The target is a four helix bundle protein from Flavobacteriales.

Target sequence: MPTDEKFGLTSQMKRCAISIPSNIAEGAGRNNPKEFIHFLGIASGSCYELETQLILLSELQMKNNQDIMPTLQHLTEIQKMIYKLKSSLTSKGLESKL

Starting nanobody, numbered sequentially along the chain like the target: QVQLQESGGGLVQAGGSLRLSCAASGSISSADIVGWYRQAPGKQREFVAISLLRLTGYAGSVKGRFTISRDNAKNTVYLQMNSLEPEDTAVYYCNVMSSRGFYWGQGTQVTVSA

Predicted complex (target, then binder):
């Protein structure tokens, strides 16, 4: 039987997870490096928020670490990709458009 | 370097369906972000669909009619387009953001006649 806190965290986690691809899509569709950097920042923030929520699930003993580790690893990969892309857009913004 | 090749475009009558494919020359993992964008003549490129892990997102104008999917074993991304309208006429591009870089395909033309 799920707890009320589990349902609340799961719903919030779903919203954060959806925000990641949504903001990347919004930024890429604008075809403007400064706007893309902005939306990538929002997507990165959603990655950090979801990471925090997953760690809280483990510390509150609602999920064990083995259940959340694959998702944490994926979030780390996504954060690295976002960072590399933002860095590239910053350099191109000084010299050329994306 | 990853190369992306779209296919499946063509001429179709309004109300019809097409399935676009985007073949990648390298591996696509579930952490890679894949998407479809389109550009009609004289207009800015616009977002169509995006996929990350098991999450999908769509532009409001195509929601309910288009479906993005992927087959990572085949390194291929798909866009199923149903109930096509003349306003869907555009060049469709696939896009992949991965640890190796940010890549666009060459595009495939979709033309929807009345």
């Amino acid at each position: 039987m799920p707890t009320d806190e589990k349902f609340g965290l799961t719903s919030q986690m779903k919203r954060c997870a959806i925000s990641i691809p949504s903001n990347i899509a919004e930024g890429a569709g604008r075809n403007n490096p400064k706007e893309f950097i902005h939306f990538l920042g929002i997507a990165s923030g959603s990655c950090y928020e979801l990471e925090t929520q997953l760690i809280l699930l483990s510390e509150l003993q609602m999920k064990n670490n083995q259940d959340i580790m694959p998702t944490l690893q994926h979030l780390t990969e996504i954060q690295k990709m976002i960072y590399k892309l933002k860095s590239s857009l910053t350099s191109k913004g000084l010299e050329s458009k994306l | 370097q990853v190369q992306l090749q779209e296919s499946g475009g063509g001429l179709v009558q309004a109300g019809g369906s097409l399935r676009l494919s985007c073949a990648a020359s390298g591996s696509i993992s579930s952490a890679d972000i894949v998407g479809w964008y389109r550009q009609a003549p004289g207009k800015q490129r616009e977002f169509v669909a995006i996929s990350l892990l098991r999450l999908t997102g769509y532009a409001g104008s195509v929601k309910g009619r288009f479906t993005i999917s992927r087959d990572n074993a085949k390194n291929t991304v798909y866009l199923q387009m149903n109930s096509l309208e003349p306003e869907d006429t555009a060049v469709y591009y696939c896009n992949v953001m991965s640890s190796r870089g940010f890549y666009w395909g060459q595009g495939t033309q979709v033309t929807v006649s009345a």

Every structure and outcome here comes from computation, and no affinity has been measured.

The first mutant carries I50V and S99R, and it is predicted to bind about as tightly as the starting nanobody. I50, in CDR2, rests against the target's P21, I24 and A25. Valine, one carbon shorter, keeps only P21, and the binder's L55 also leaves the target's A17. In CDR3, arginine at 99 just grazes the target's M81 and K84, as serine does. The contacts do not explain why these losses cost so little, and the starting nanobody remains the working design.

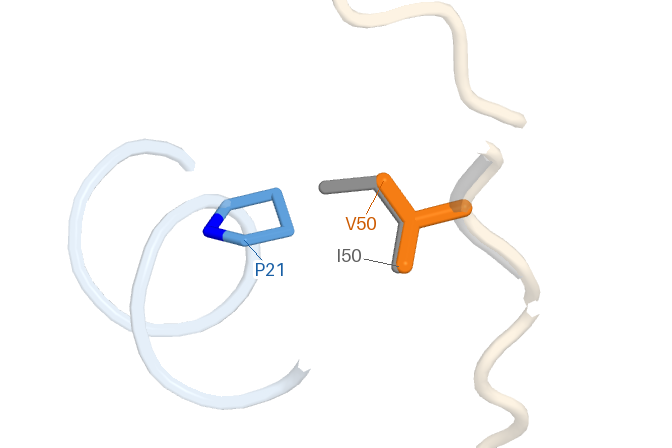
I50V beside target P21, with the old binder laid onto the new pose; in the close-ups the old side chain is gray, the new one orange and the target's residues blue. These views use one predicted model apiece and draw its polar contacts as dashes; a bond that most other predictions lack is treated as absent in the text.

With D32V, predicted affinity is lower than for the working design. D32, in CDR1, only brushes the target's M81, and the valine mutant cannot be placed reliably on the target. So slight a contact does not account for the result, though the aspartate may help shape its loop.

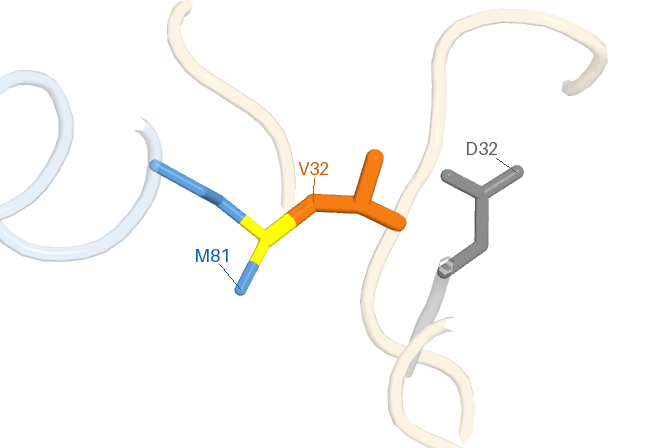
D32V near target M81.

For M97H, modelled binding worsens. M97, in CDR3, lies against a hydrophobic patch formed by the target's M81, I82 and L85. Histidine is more polar and less flexible than methionine, which may suit that patch poorly, but the mutant's position is too uncertain to show how.

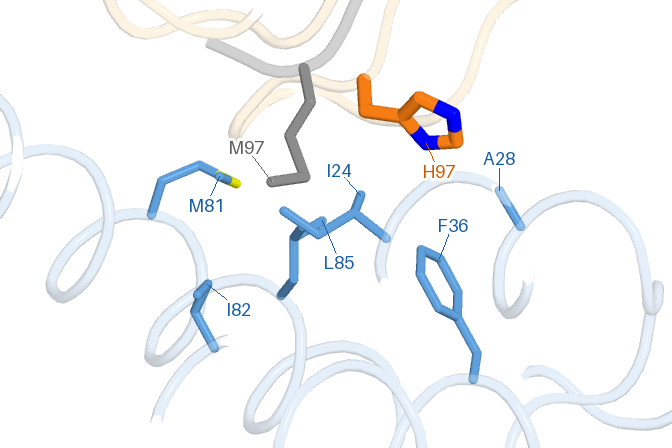
M97H with target M81, I82, L85 and nearby residues.

The pair I50R and L52F underperforms the working design in the prediction. These CDR2 positions cover adjoining nonpolar ground on the target: P21, I24 and A25 for I50, and I20, P21 and I78 for L52. One mutation brings a long charged side chain and the other a rigid ring. With no dependable model of the complex, either could be responsible.

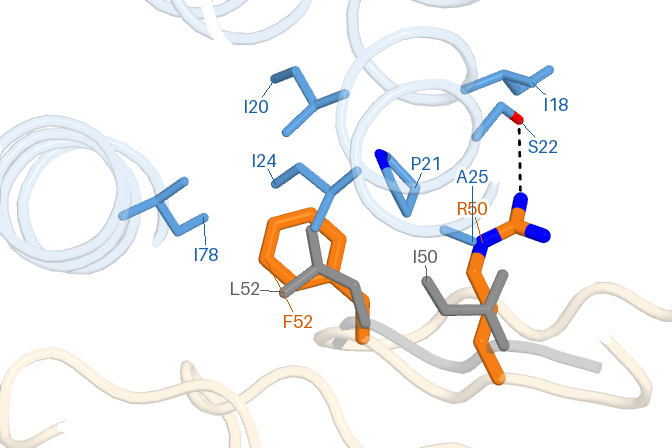
I50R and L52F with target I20, P21, I24, A25 and I78.

Introducing F102D produces a predicted loss of binding. The CDR3 phenylalanine meets the target's F36 and L85, while the aspartate mutant finds no convincing placement. A small charged group offers these hydrophobic residues little surface and is costly to pull out of water, which probably explains the loss.

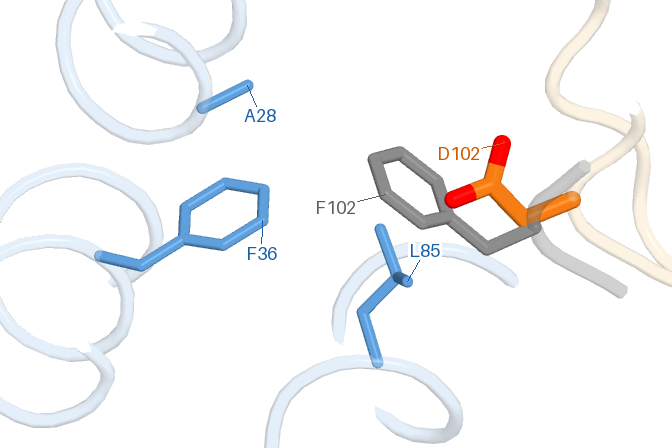
F102D with target A28, F36 and L85.

A mutant with S30T and L52T is expected to bind more loosely. S30, in CDR1, makes only glancing contact with the target's H74, whereas L52 sits against its I20, P21 and I78. Threonine at 52 is shorter and more polar than leucine, making it a plausible culprit, but the mutations are not separated and the binding mode is unresolved.

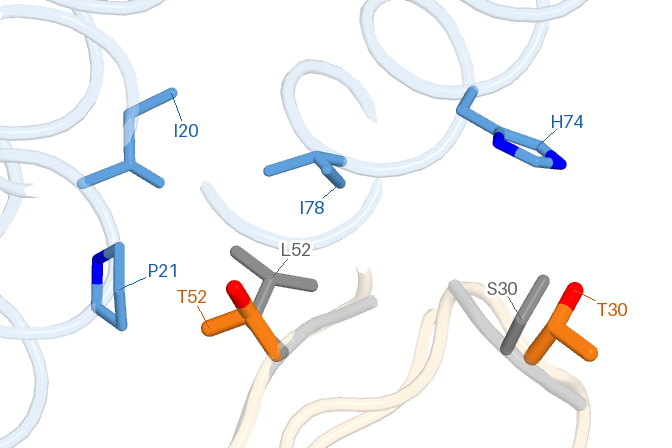
S30T and L52T near target I20, P21, H74 and I78, with the mutant laid onto the earlier pose.

For A31L with L52A, computed affinity is lower. A31, in CDR1, lies against the target's E77, where leucine would need more room. Alanine at 52 removes most of the side chain that reaches the target's I20, P21 and I78. Crowding at one site or a gap at the other could matter, and the model is too unsure to tell.

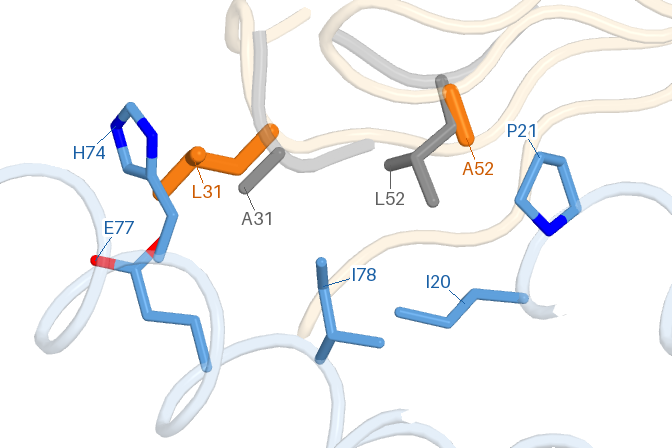
A31L and L52A near target I20, P21, E77 and I78, with the mutant laid onto the earlier pose.

With I33L and L52S, predicted binding worsens. I33, in CDR1, contacts the target's I24, and leucine offers the same bulk with different branching. Serine at 52 is the more drastic change, and again no trustworthy complex emerges. Each mutant that shrinks position 52 has so far fared worse, which suggests a need for hydrophobic bulk there, although each also carries another mutation.

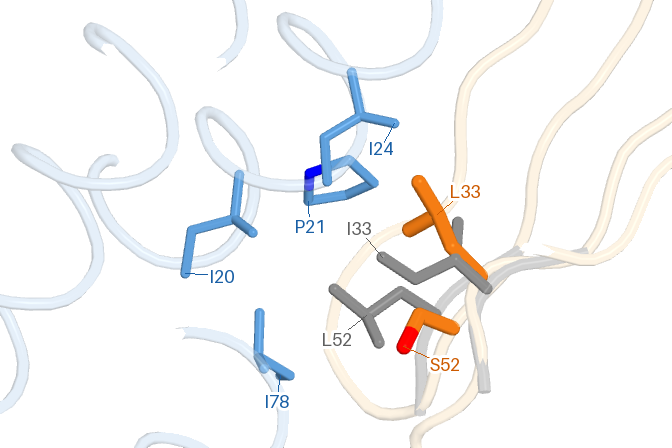
I33L and L52S near target I20, P21, I24 and I78, with the mutant laid onto the earlier pose.

The combination of I50E and M97L roughly matches the working design in the prediction. Leucine preserves the hydrophobic character that M97 presents to the target's M81, I82 and L85, but glutamate puts a charge where I50 meets its P21, I24 and A25. The mutant has no reliable placement, so contacts cannot explain the tie, and it is weak evidence that either change is harmless. The working design is unchanged.

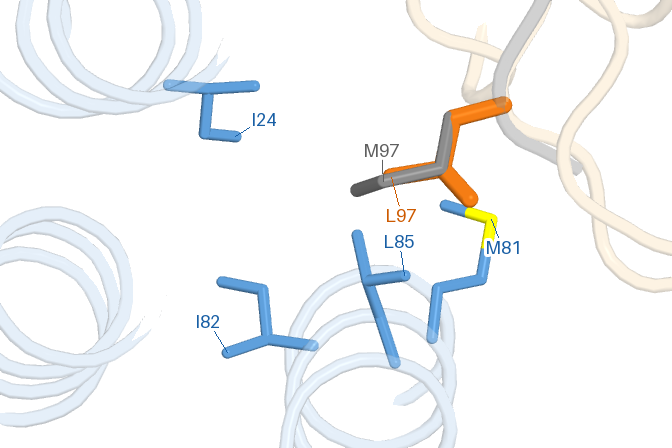
M97L near target I24, M81, I82 and L85, with the mutant laid onto the earlier pose.

Introducing G57R produces a predicted gain in binding. Glycine at this CDR2 position has no side chain and makes no consistent contact. Arginine reaches the target's I18 and forms a hydrogen bond to its S22. A long hydrocarbon stem ending in a polar group suits this mixed surface, and the added contacts are the likely source of the gain. This mutant becomes the working design.

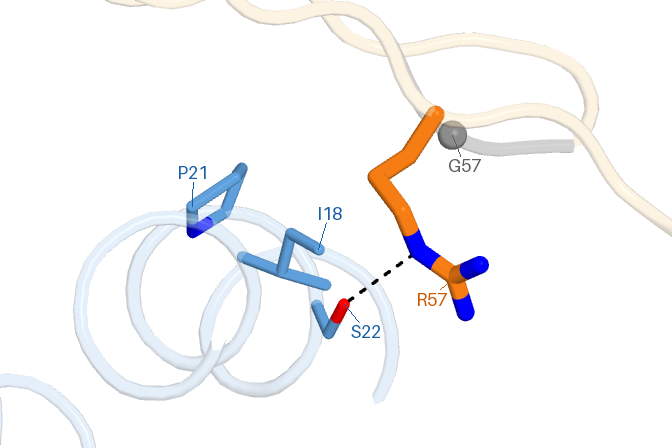
G57R with target I18, P21 and S22.

Adding S99W and F102I gives a mutant predicted to bind more loosely. S99 has a backbone hydrogen bond with the target's K84, which disappears as tryptophan merely skims M81 and K84. Isoleucine at 102 still reaches the target's F36 and L85, but the binder's M97 comes away from M81, I82 and L85. The framework residue Y37 gains a hydrogen bond to the backbone of target A25, apparently too little to offset the disturbance in CDR3.

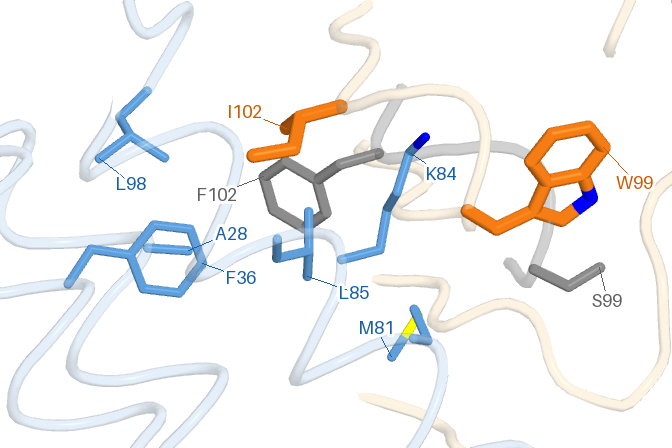
S99W and F102I with target F36, M81, K84 and L85.

With S30R and R57Q, predicted affinity is similar to that of the working design. Arginine at 30 gives up serine's faint contact with the target's H74. Glutamine at 57 stays against the target's I18 but lacks the hydrogen bond to S22. This hints that reaching I18 matters more than that bond or a positive charge. The working design keeps S30 and R57.

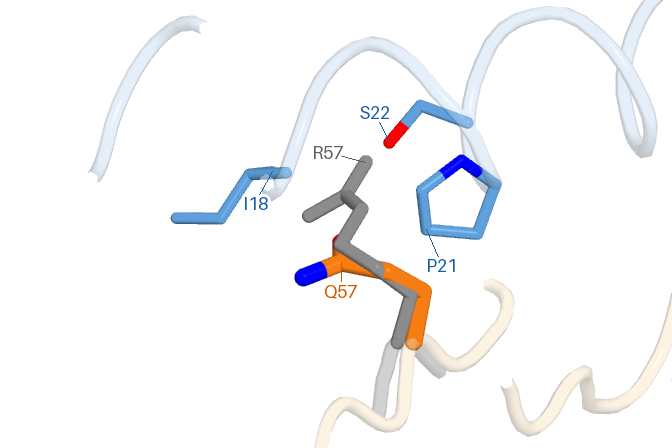
R57Q with target I18, P21 and S22.

For M97K, modelled binding worsens sharply, and the nanobody no longer has a well-defined position on the target. Lysine is long and flexible like methionine, but it would bring a charge to the target's hydrophobic M81, I82 and L85. Together with the histidine result, this suggests that position 97 needs a nonpolar side chain.

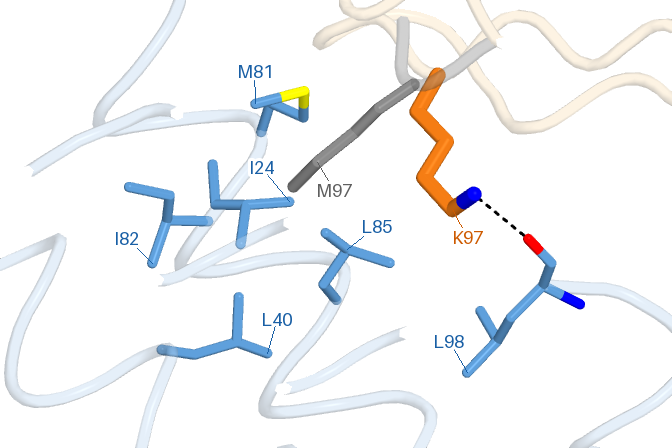
M97K with target M81, I82, L85 and nearby residues.

The pair L52W and L55I outperforms the working design in the prediction. Tryptophan retains leucine's contacts with the target's I20, P21 and I78 while offering a broader surface, and isoleucine at 55 stays against A17. Elsewhere, the binder's I33 gains target I78, I50 loses target I24, and R57 loses its hydrogen bond to target S22. Fuller coverage by the tryptophan is a reasonable explanation, but neither mutation is tested alone. Both join the working design.

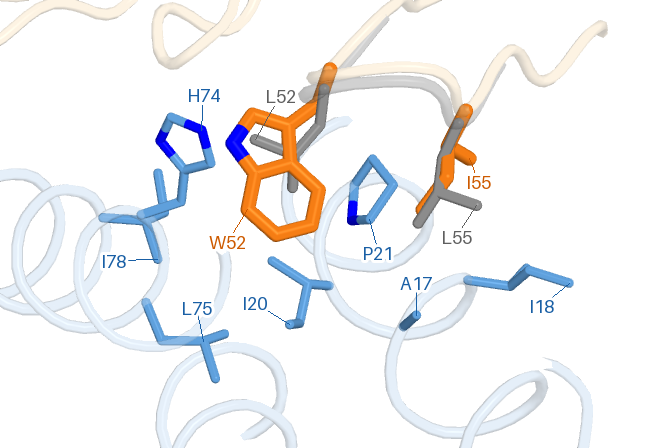
L52W and L55I with target A17, I20, P21 and I78.

Introducing F102V produces a large predicted loss of binding. Valine still touches the target's L85 but falls short of F36, and the binder's M97 loses the target's I82 and L85. The binder's Y37 gains contact with target A25 and a hydrogen bond to its backbone, without making up the deficit. As with the mutant containing F102I, replacing the ring coincides with lost M97 contacts, so F102 may also support its CDR3 neighbour.

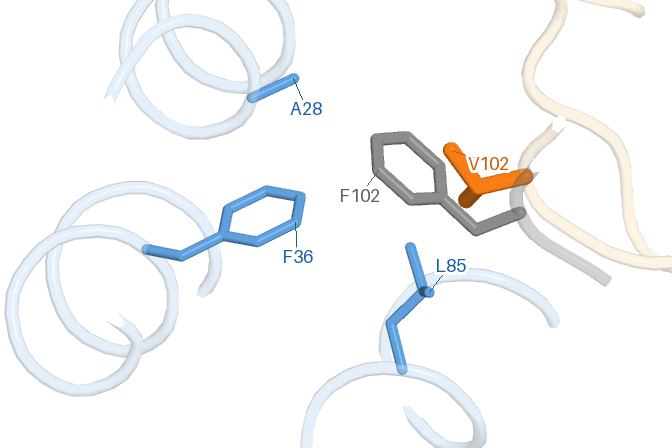
F102V with target A28, F36 and L85.

A mutant with I33T and L53W is expected to bind more tightly. In CDR2, L53 contacts the target's H74, and tryptophan extends this to T71. Threonine at 33 only brushes the target's I24, I78 and M81, whereas isoleucine sits firmly against I24 and I78. Around them, the binder's S30 gains a hydrogen bond to target H74, W52 also reaches H74, and A31 settles against target E77, while M97 loses target I24, I82 and L85. The closer fit around H74 may outweigh these losses, though the credit cannot be divided between the mutations. Both are carried into the working design.

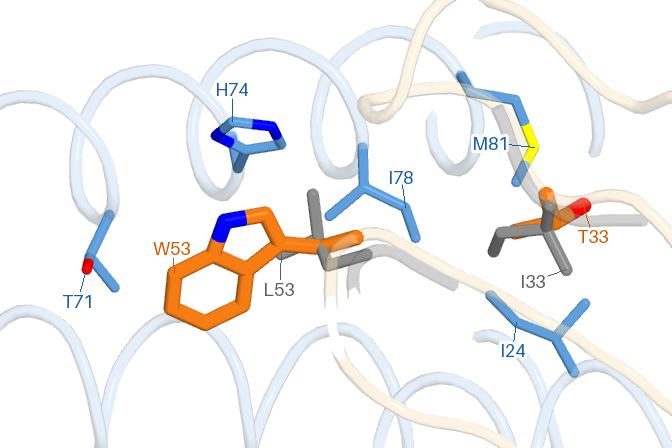
I33T and L53W with target I24, T71, H74, I78 and M81.

For S30E with F102A, computed affinity is lower. Glutamate loses serine's hydrogen bond to the target's H74 and hardly meets that residue. F102 now lies across the target's M81, K84 and L85, of which alanine keeps only a trace of L85. The binder's M97 regains target I24, but both mutated sites give up interactions, and either loss could contribute.

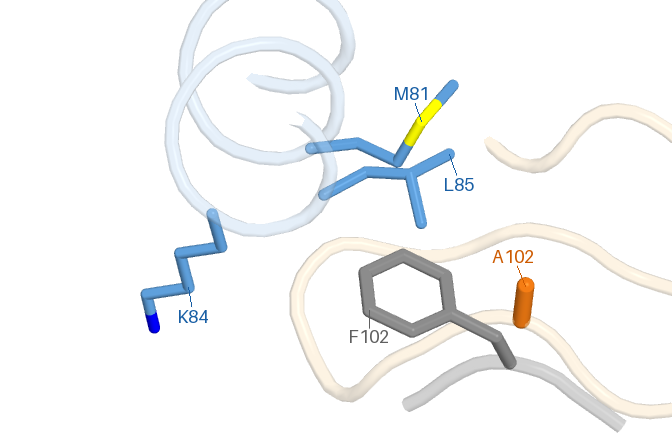
F102A with target M81, K84 and L85.

With W52F and S98V, predicted binding worsens greatly. W52 spans the target's I20, P21, H74 and I78, while S98, in CDR3, only grazes its M81. Phenylalanine may be too small or wrongly shaped to replace tryptophan, or the branched valine may disturb CDR3. No credible complex is available to distinguish these possibilities.

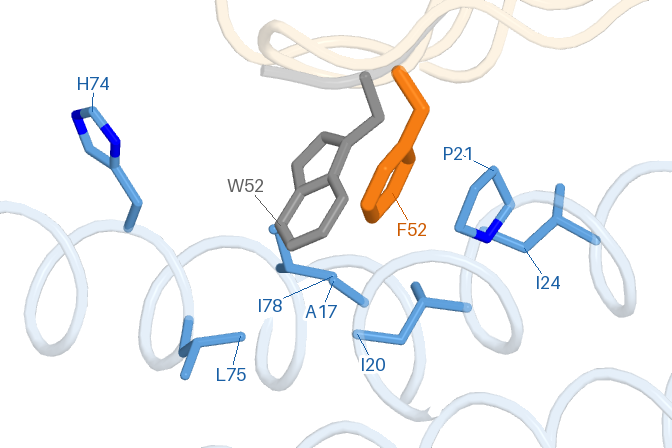
W52F with target I20, P21, H74, I78 and nearby residues.

The best design overall carries I33T, L52W, L53W, L55I and G57R. It is predicted to bind far better than the starting nanobody, and its interface is modelled with confidence.

Final sequence: QVQLQESGGGLVQAGGSLRLSCAASGSISSADTVGWYRQAPGKQREFVAISWWRITRYAGSVKGRFTISRDNAKNTVYLQMNSLEPEDTAVYYCNVMSSRGFYWGQGTQVTVSA

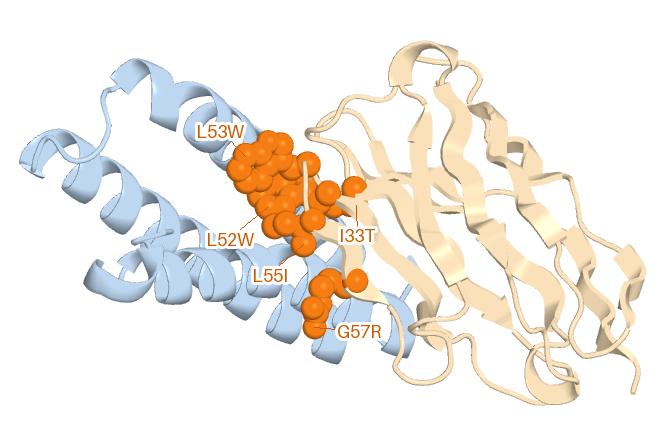
The whole final complex, with the target pale blue, the binder pale orange and the side chains that differ from the start as orange spheres.

The predictions favor a binder that covers this target's helices with broad, largely nonpolar side chains. CDR2 carries much of the interface: W52 spans the target's I20, P21, H74 and I78, W53 covers T71 and H74, and I50 and I55 provide aliphatic contact along the stretch from A17 to A25. Position 57 favors a side chain long enough to reach target I18, and in the final model arginine also hydrogen bonds to S22.

In CDR3, the predictions favor a nonpolar residue at 97 and phenylalanine at 102, which together meet the target's F36, M81, K84 and L85. Small residues complete the fit, with S30 hydrogen bonding to target H74, A31 against target E77, and S99 hydrogen bonding to target E77 and, through the backbone, K84. The unmutated framework residues Y37, R45 and F47 contact the target's A25, A28, G29 and N31.

The predictions argue most directly against histidine or lysine at binder position 97, valine at 32, and smaller or charged replacements for F102. Small or polar residues at 52, and phenylalanine there, also look unfavorable, although that evidence comes only from paired mutations.